Side-chain edits in a minibinder designed against a rhodanese-related sulfurtransferase

A protein surface that mixes exposed nonpolar side chains with charged ones poses a problem for any binder: covering it displaces water from groups that readily give it up and from groups that hold it tightly. The site considered here, on a rhodanese-related sulfurtransferase from Actinomycetes, is such a surface, and the binder is a helical protein of 76 residues. All structures and outcomes below are computed rather than measured, and real binding may differ.

Target sequence: MTEATITRLLAEARRGLDRLTPADAYVAQQGGALLVDVRREDQRERFGAPPGALPIDLTILEWRLDPTSPWRLPLAVAGLRPVVFCQEGFSSSLAAARLQALGLTGATDIDGGFGAWAAAGLPVADTLPERVF

Starting binder sequence: MSRREEFLRELLEIEEFKAFLLDMVSDQAAYKYEKYLKAGDKEKAEKVRRNERRQIRKIEEEQKRYLEDLVKKYEQ

In the starting model, Phe17, Lys18, Phe20 and Leu21 of the binder's first helix cover a patch formed by target Ile60, Trp63 and Trp71. Farther along, binder Met24, Val25 and Gln28 meet target Phe133, while binder Lys32 and Lys35 pair with target glutamates. The second helix runs back past target Glu130, Phe133, Arg64 and Pro70. Each variant is made from, and compared with, the best design so far, called the reference. All edits are to the binder.

Binding to the target is first modelled for Phe17Tyr, and the result is a large loss relative to the reference. Binder Phe17 lies against target Ile60, Trp63 and Trp71, whereas the tyrosine variant cannot be placed on the target with confidence. The only addition is a hydroxyl group, which may be costly to accommodate among these nonpolar side chains.

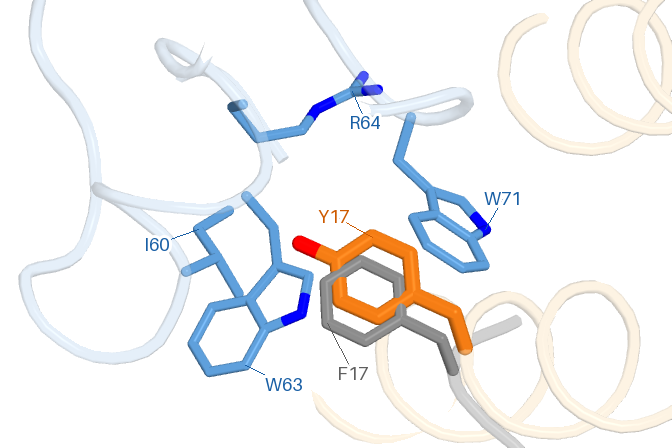
Phe17Tyr, with the old side chain in gray, the new one in orange, and target Ile60, Trp63, Arg64 and Trp71 in blue. Dashes in these pictures mark polar contacts in a single prediction; the discussion ignores those that don't recur across predictions.

Tyr36Ile and Glu62Gln come next, and the predicted outcome is essentially unchanged affinity. On the second helix, Gln62 replaces the salt bridge to target Arg64 with a hydrogen bond, also bonds to the backbone of target Pro70 and Arg72, and touches Trp71. These contacts may compensate for the lost charge. On the first helix, Ile36 gives up only a marginal contact with target Glu45. Neither edit is kept.

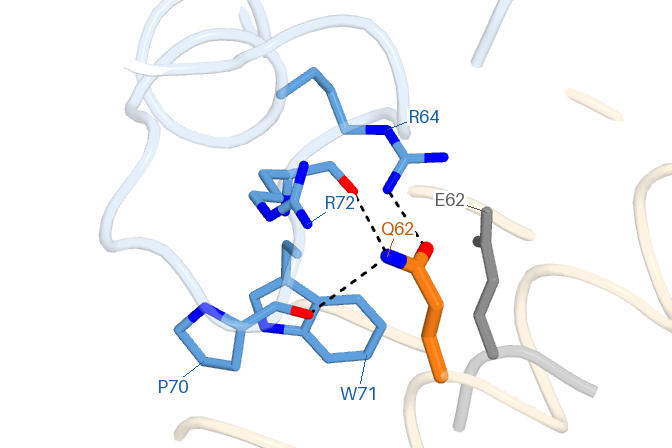
Glu62Gln beside target Arg64, Pro70, Trp71 and Arg72.

As far as predicted binding goes, Phe17Ile is detrimental. Isoleucine still meets target Trp63 and Trp71 but no longer reaches Ile60, and binder Met24 loses contact with target Asp57. Nonpolar character alone seems insufficient here, since the shorter, branched side chain covers less of the patch than the ring does.

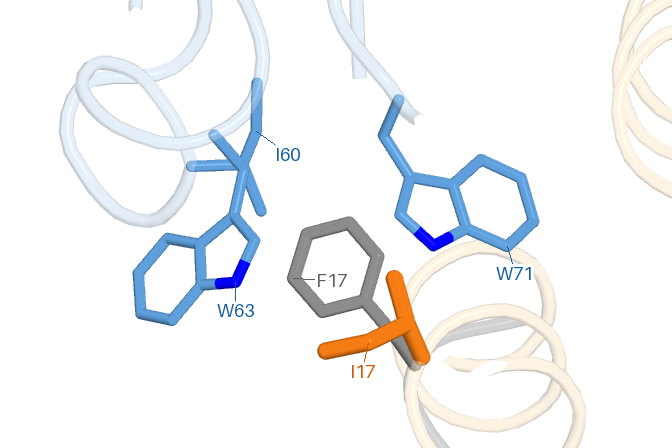
Phe17Ile with target Ile60, Trp63 and Trp71.

The computed affinity of the Glu62Leu variant is far lower than that of the reference. The edit removes the carboxylate that pairs with target Arg64, and no reliable bound arrangement emerges. Unlike glutamine, leucine has no side-chain hydrogen bonds to offer in exchange, which suggests that the arginine needs a polar partner.

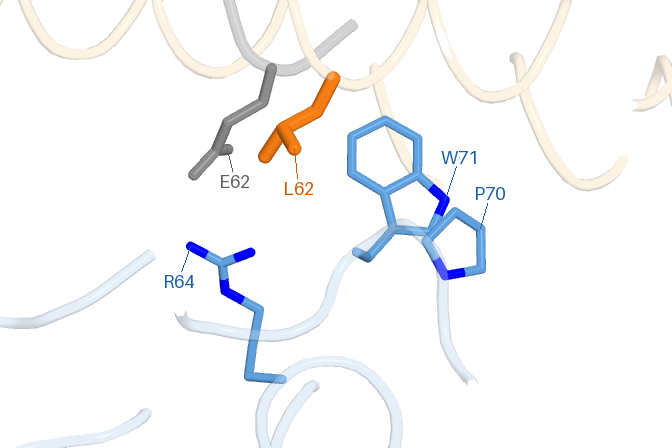
Glu62Leu near target Arg64, Pro70 and Trp71.

When binding is modelled for Arg54Lys, the result is parity with the reference. Arg54, on the binder's second helix, only grazes target Glu130, and lysine finds no lasting partner. Binder Tyr66 picks up a contact with target Trp71, to no evident benefit. Keeping the charge at a peripheral position plausibly changes little, and the edit is not retained.

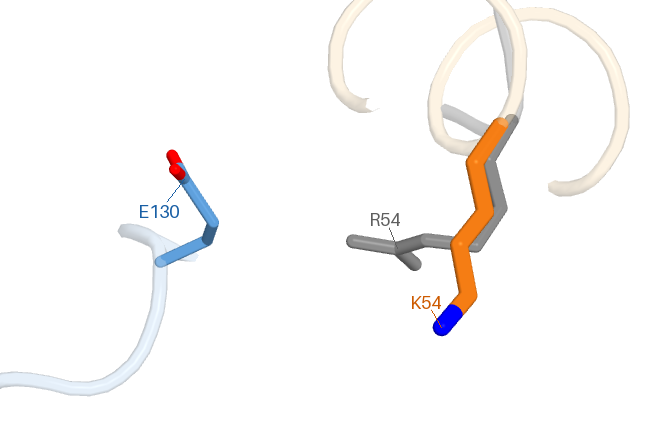
Arg54Lys and target Glu130.

For Phe17Leu together with Phe20Asn, the predicted outcome is a loss of affinity. Both binder rings originally touch target Ile60, and without them the binder's placement is uncertain. A smaller side chain at one position and a polar amide at the other probably cover the nonpolar patch poorly, although their effects cannot be separated.

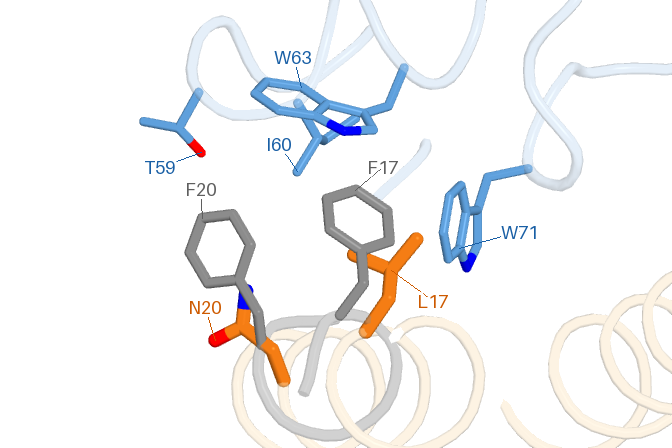
Phe17Leu and Phe20Asn with target Thr59, Ile60, Trp63 and Trp71.

In terms of modelled binding, the combination of Val25Pro and Tyr31Arg is strongly detrimental. In the reference, binder Val25 rests on target Phe133 and binder Tyr31 merely brushes target Glu45; the variant yields no dependable complex. Proline lacks the backbone amide hydrogen that a helix uses, so distortion of the first helix is a reasonable inference, but Tyr31Arg may also contribute.

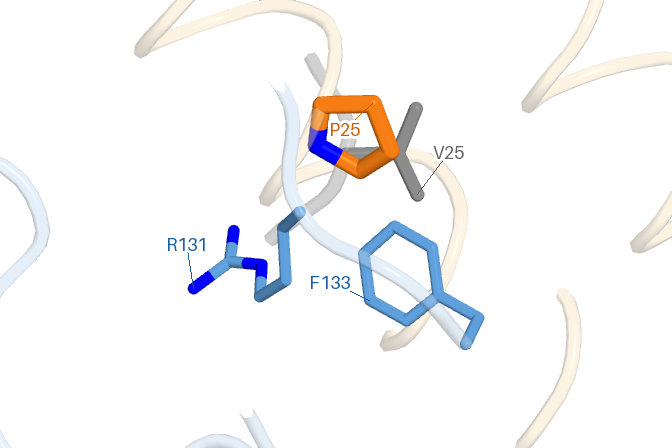
Val25Pro near target Arg131 and Phe133.

The Glu62Trp variant's expected affinity is lower than that of the reference. The indole lies against target Arg64, Trp71 and Leu73, and binder Tyr66 also reaches target Trp71, but the salt bridge is gone. The added packing apparently does not repay that loss, though it may explain why tryptophan fares less badly than leucine.

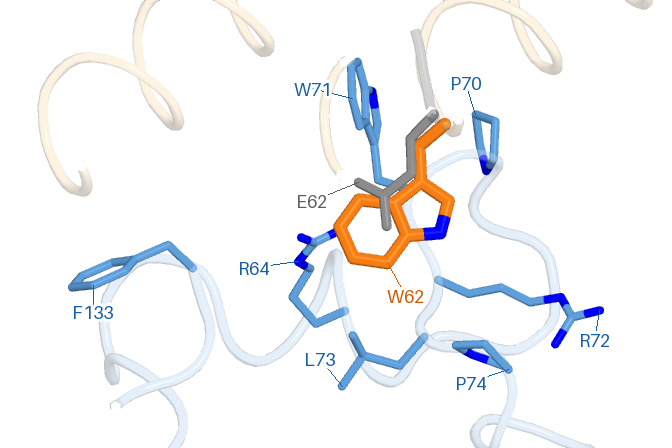
Glu62Trp among target residues including Arg64, Trp71 and Leu73.

Binding is next computed for Met24Leu with Asn51Glu, and the result is a gain over the reference, which until now has been the starting design. Binder Met24 touches target Asp57, Ile60 and Phe133, while Leu24 retains only Phe133 in this model. Binder Glu51 stays against target Glu130 but exchanges a hydrogen bond for a close approach of like charges. Elsewhere, binder Tyr36 gains a hydrogen bond to target Glu45, and target Trp71 meets binder Tyr66 instead of Gln63. These contacts do not readily explain the gain; the good helix-forming tendency of glutamate is one possibility. Both edits are carried forward.

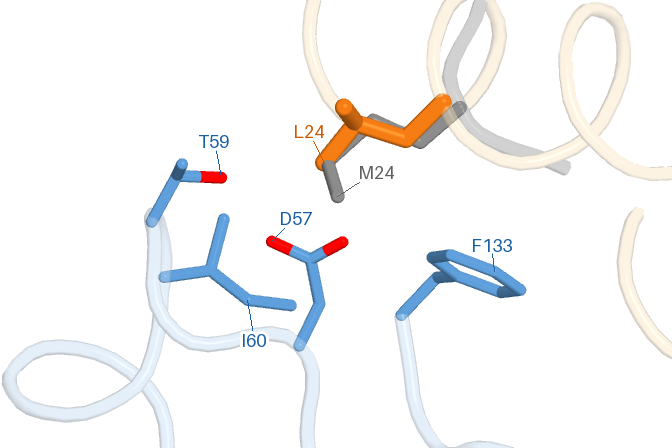
Met24Leu with target Asp57, Thr59, Ile60 and Phe133.

Phe17Val is made on this new reference, and the predicted outcome is a loss of affinity. Phenylalanine here spans target Trp63 and Trp71, whereas valine reaches only Trp71. Contacts shift elsewhere too, including loss of the hydrogen bond between binder Tyr36 and target Glu45. As with isoleucine, the side chain seems too small to replace the ring.

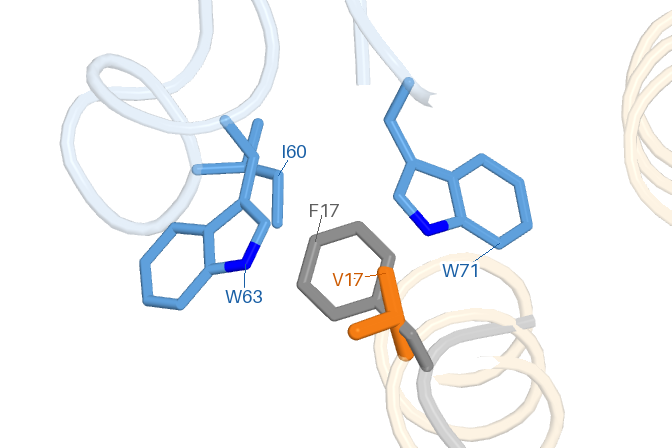
Phe17Val beside target Ile60, Trp63 and Trp71.

As far as computed binding goes, Leu24Val with Gln55Phe is highly detrimental. Binder Val24 still touches target Phe133. On the second helix, Phe55 lies against target Glu130 and Phe133 but cannot make glutamine's hydrogen bond to the backbone of target Arg131, and binder Lys32 loses its salt bridge to target Glu45. The missing polar contacts, valine's weaker preference for helices, or both could be responsible.

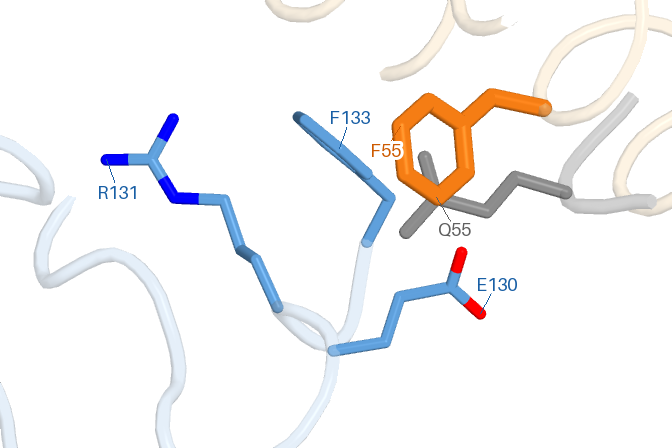
Gln55Phe with target Glu130, Arg131 and Phe133.

The predicted affinity of the Gln28His variant is higher than that of the reference. Glutamine touches target Glu41 and Phe133 and hydrogen-bonds to Arg131; histidine gives up that bond and nestles against all of these residues. Its flat, polar ring may suit a spot where charged and aromatic groups meet. Among other shifts, binder Tyr31 replaces Tyr36 as a hydrogen-bond partner of target Glu45. The edit joins the reference.

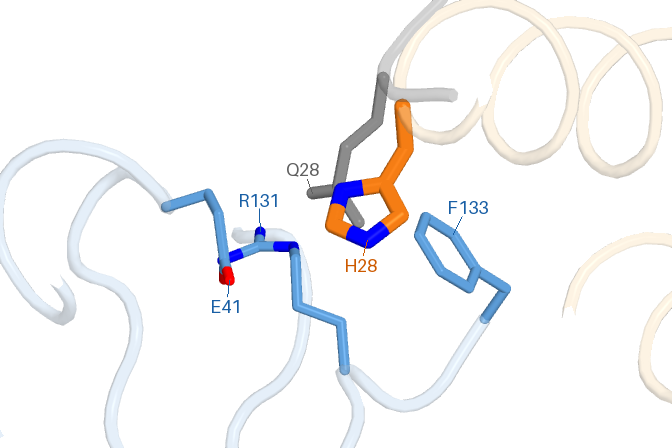
Gln28His among target Glu41, Arg131 and Phe133.

Modelling the binding of Arg65Gln with Tyr66Ile gives a gain over the reference. Position 65 of the binder makes no persistent target contact before or after, and Ile66, like the tyrosine, sits against target Pro70 and Trp71. A compact nonpolar side chain may fit this loop better, or removing a positive charge may help, but the contacts do not settle the matter. Both edits are kept.

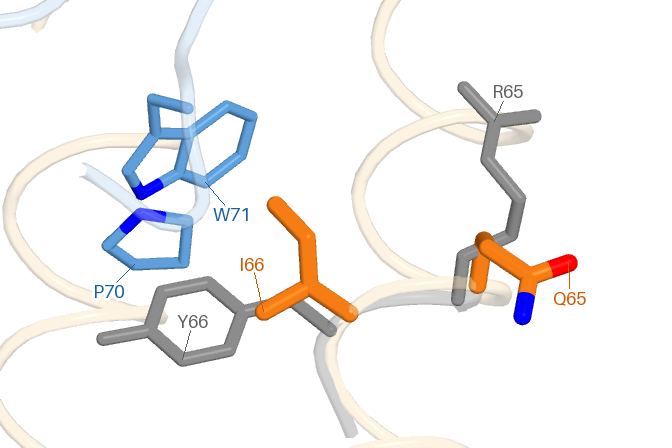
Tyr66Ile and Arg65Gln with target Pro70 and Trp71.

For Leu21Asp combined with Glu62Arg, the predicted outcome is a large loss of affinity. In the reference, binder Leu21 contacts target Ile60 and Trp71, and binder Glu62 pairs with target Arg64. The variant has no well-defined position on the target. Either edit could account for this, since one puts a charge on the nonpolar patch and the other sets arginine opposite arginine.

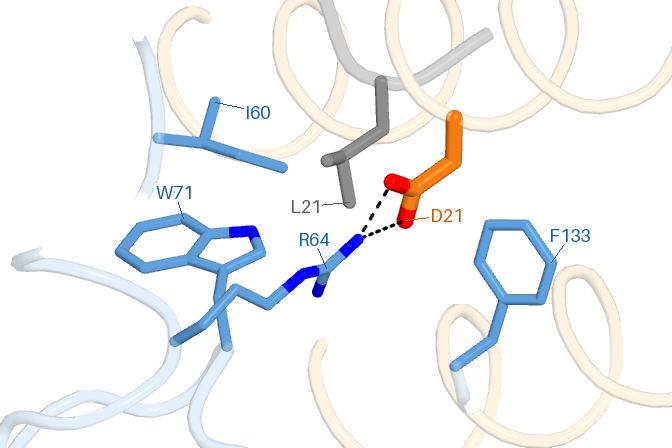
Leu21Asp near target Ile60, Arg64, Trp71 and Phe133.

With respect to expected binding, Lys35Arg with Gln63Glu is neutral. Arginine preserves lysine's salt bridge to target Glu45, and binder residue 63 only skims target Trp71 as either amide or acid. The conserved charge pair and the marginal contact are consistent with so little change, and the reference stands.

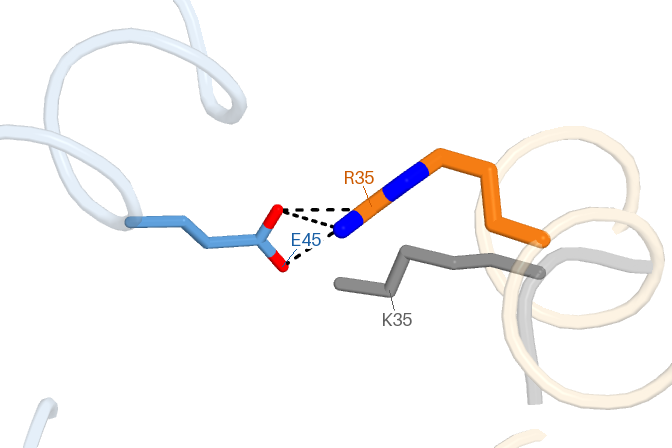
Lys35Arg and target Glu45.

The modelled affinity of the variant carrying Lys32Arg and Lys35Arg is about the same as that of the reference. Both arginines pair with target Glu45, but the bridge from binder Lys32 to target Glu41 disappears. So do the contacts of binder Phe20, Leu24 and Tyr31 with target Thr59, Asp57 and Glu45, respectively. Positive charge may matter more here than the exact pairing. Neither edit is adopted.

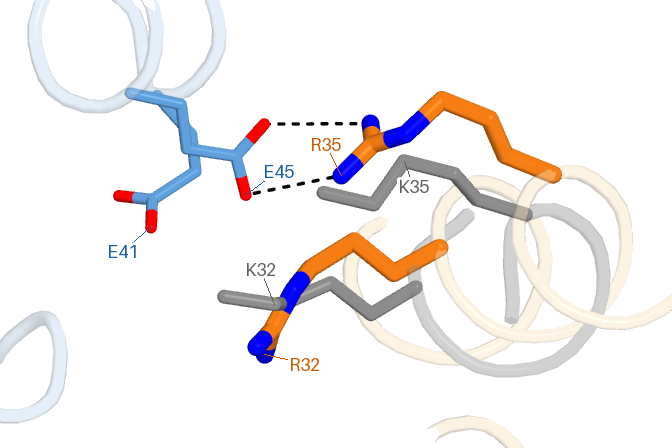
Lys32Arg and Lys35Arg with target Glu41 and Glu45.

Binding is computed for Lys32Arg with Gln63Glu, and the result is parity with the reference. Binder Arg32 again keeps target Glu45 and loses Glu41, while binder Glu63 remains at the fringe of target Trp71. The same secondary contacts lapse as in the preceding variant, although binder Tyr36 now hydrogen-bonds to target Glu45. This acidic edge appears to accept several arrangements, and the edits are not retained.

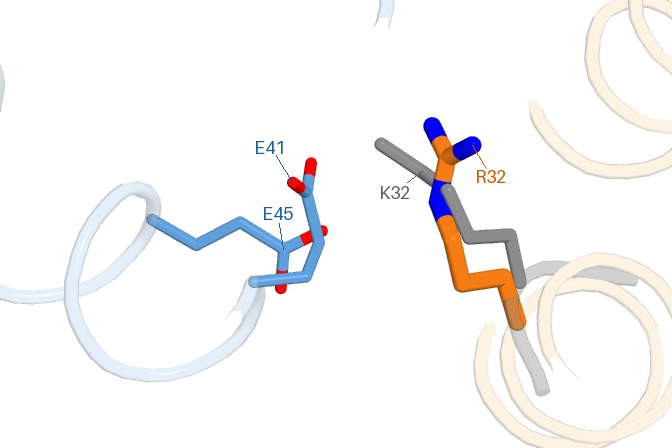
Lys32Arg beside target Glu41 and Glu45.

The best design overall carries Met24Leu, Gln28His, Asn51Glu, Arg65Gln and Tyr66Ile. It is predicted to bind far better than the starting design, and its interface is modelled with confidence.

Final binder sequence: MSRREEFLRELLEIEEFKAFLLDLVSDHAAYKYEKYLKAGDKEKAEKVRREERRQIRKIEEEQKQILEDLVKKYEQ

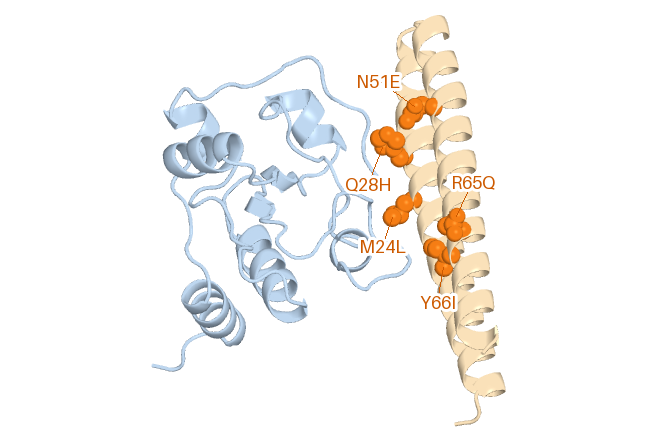
The whole final complex, with the target in pale blue, the binder in pale orange and side chains that differ from the start as orange spheres.

The predictions favor a binder with a nonpolar center and polar partners for the surrounding charges. Binder Phe17, Phe20 and Leu21 cover the patch of target Ile60, Trp63 and Trp71, with phenylalanine preferred at position 17 over every replacement tried. Binder Leu24 and Val25 extend this surface to target Phe133, and histidine at binder position 28 is the one improvement traced to a single edit. Leu24, Glu51, Gln65 and Ile66 in the binder are supported only as members of the pairs in which they arrive.

Around this center, the predictions favor glutamate at binder position 62 opposite target Arg64, with glutamine apparently tolerated, and accept lysine or arginine at binder positions 32 and 35 opposite target Glu45. Binder Gln55, which bonds to the target backbone, is probably worth preserving. They disfavor smaller or hydroxyl-bearing side chains at binder position 17 and hydrophobic ones at 62. Less certainly, because the evidence comes from paired edits, they also argue against polar or charged groups at binder positions 20 and 21, valine at 24, a positive charge at 62, and proline within the first helix.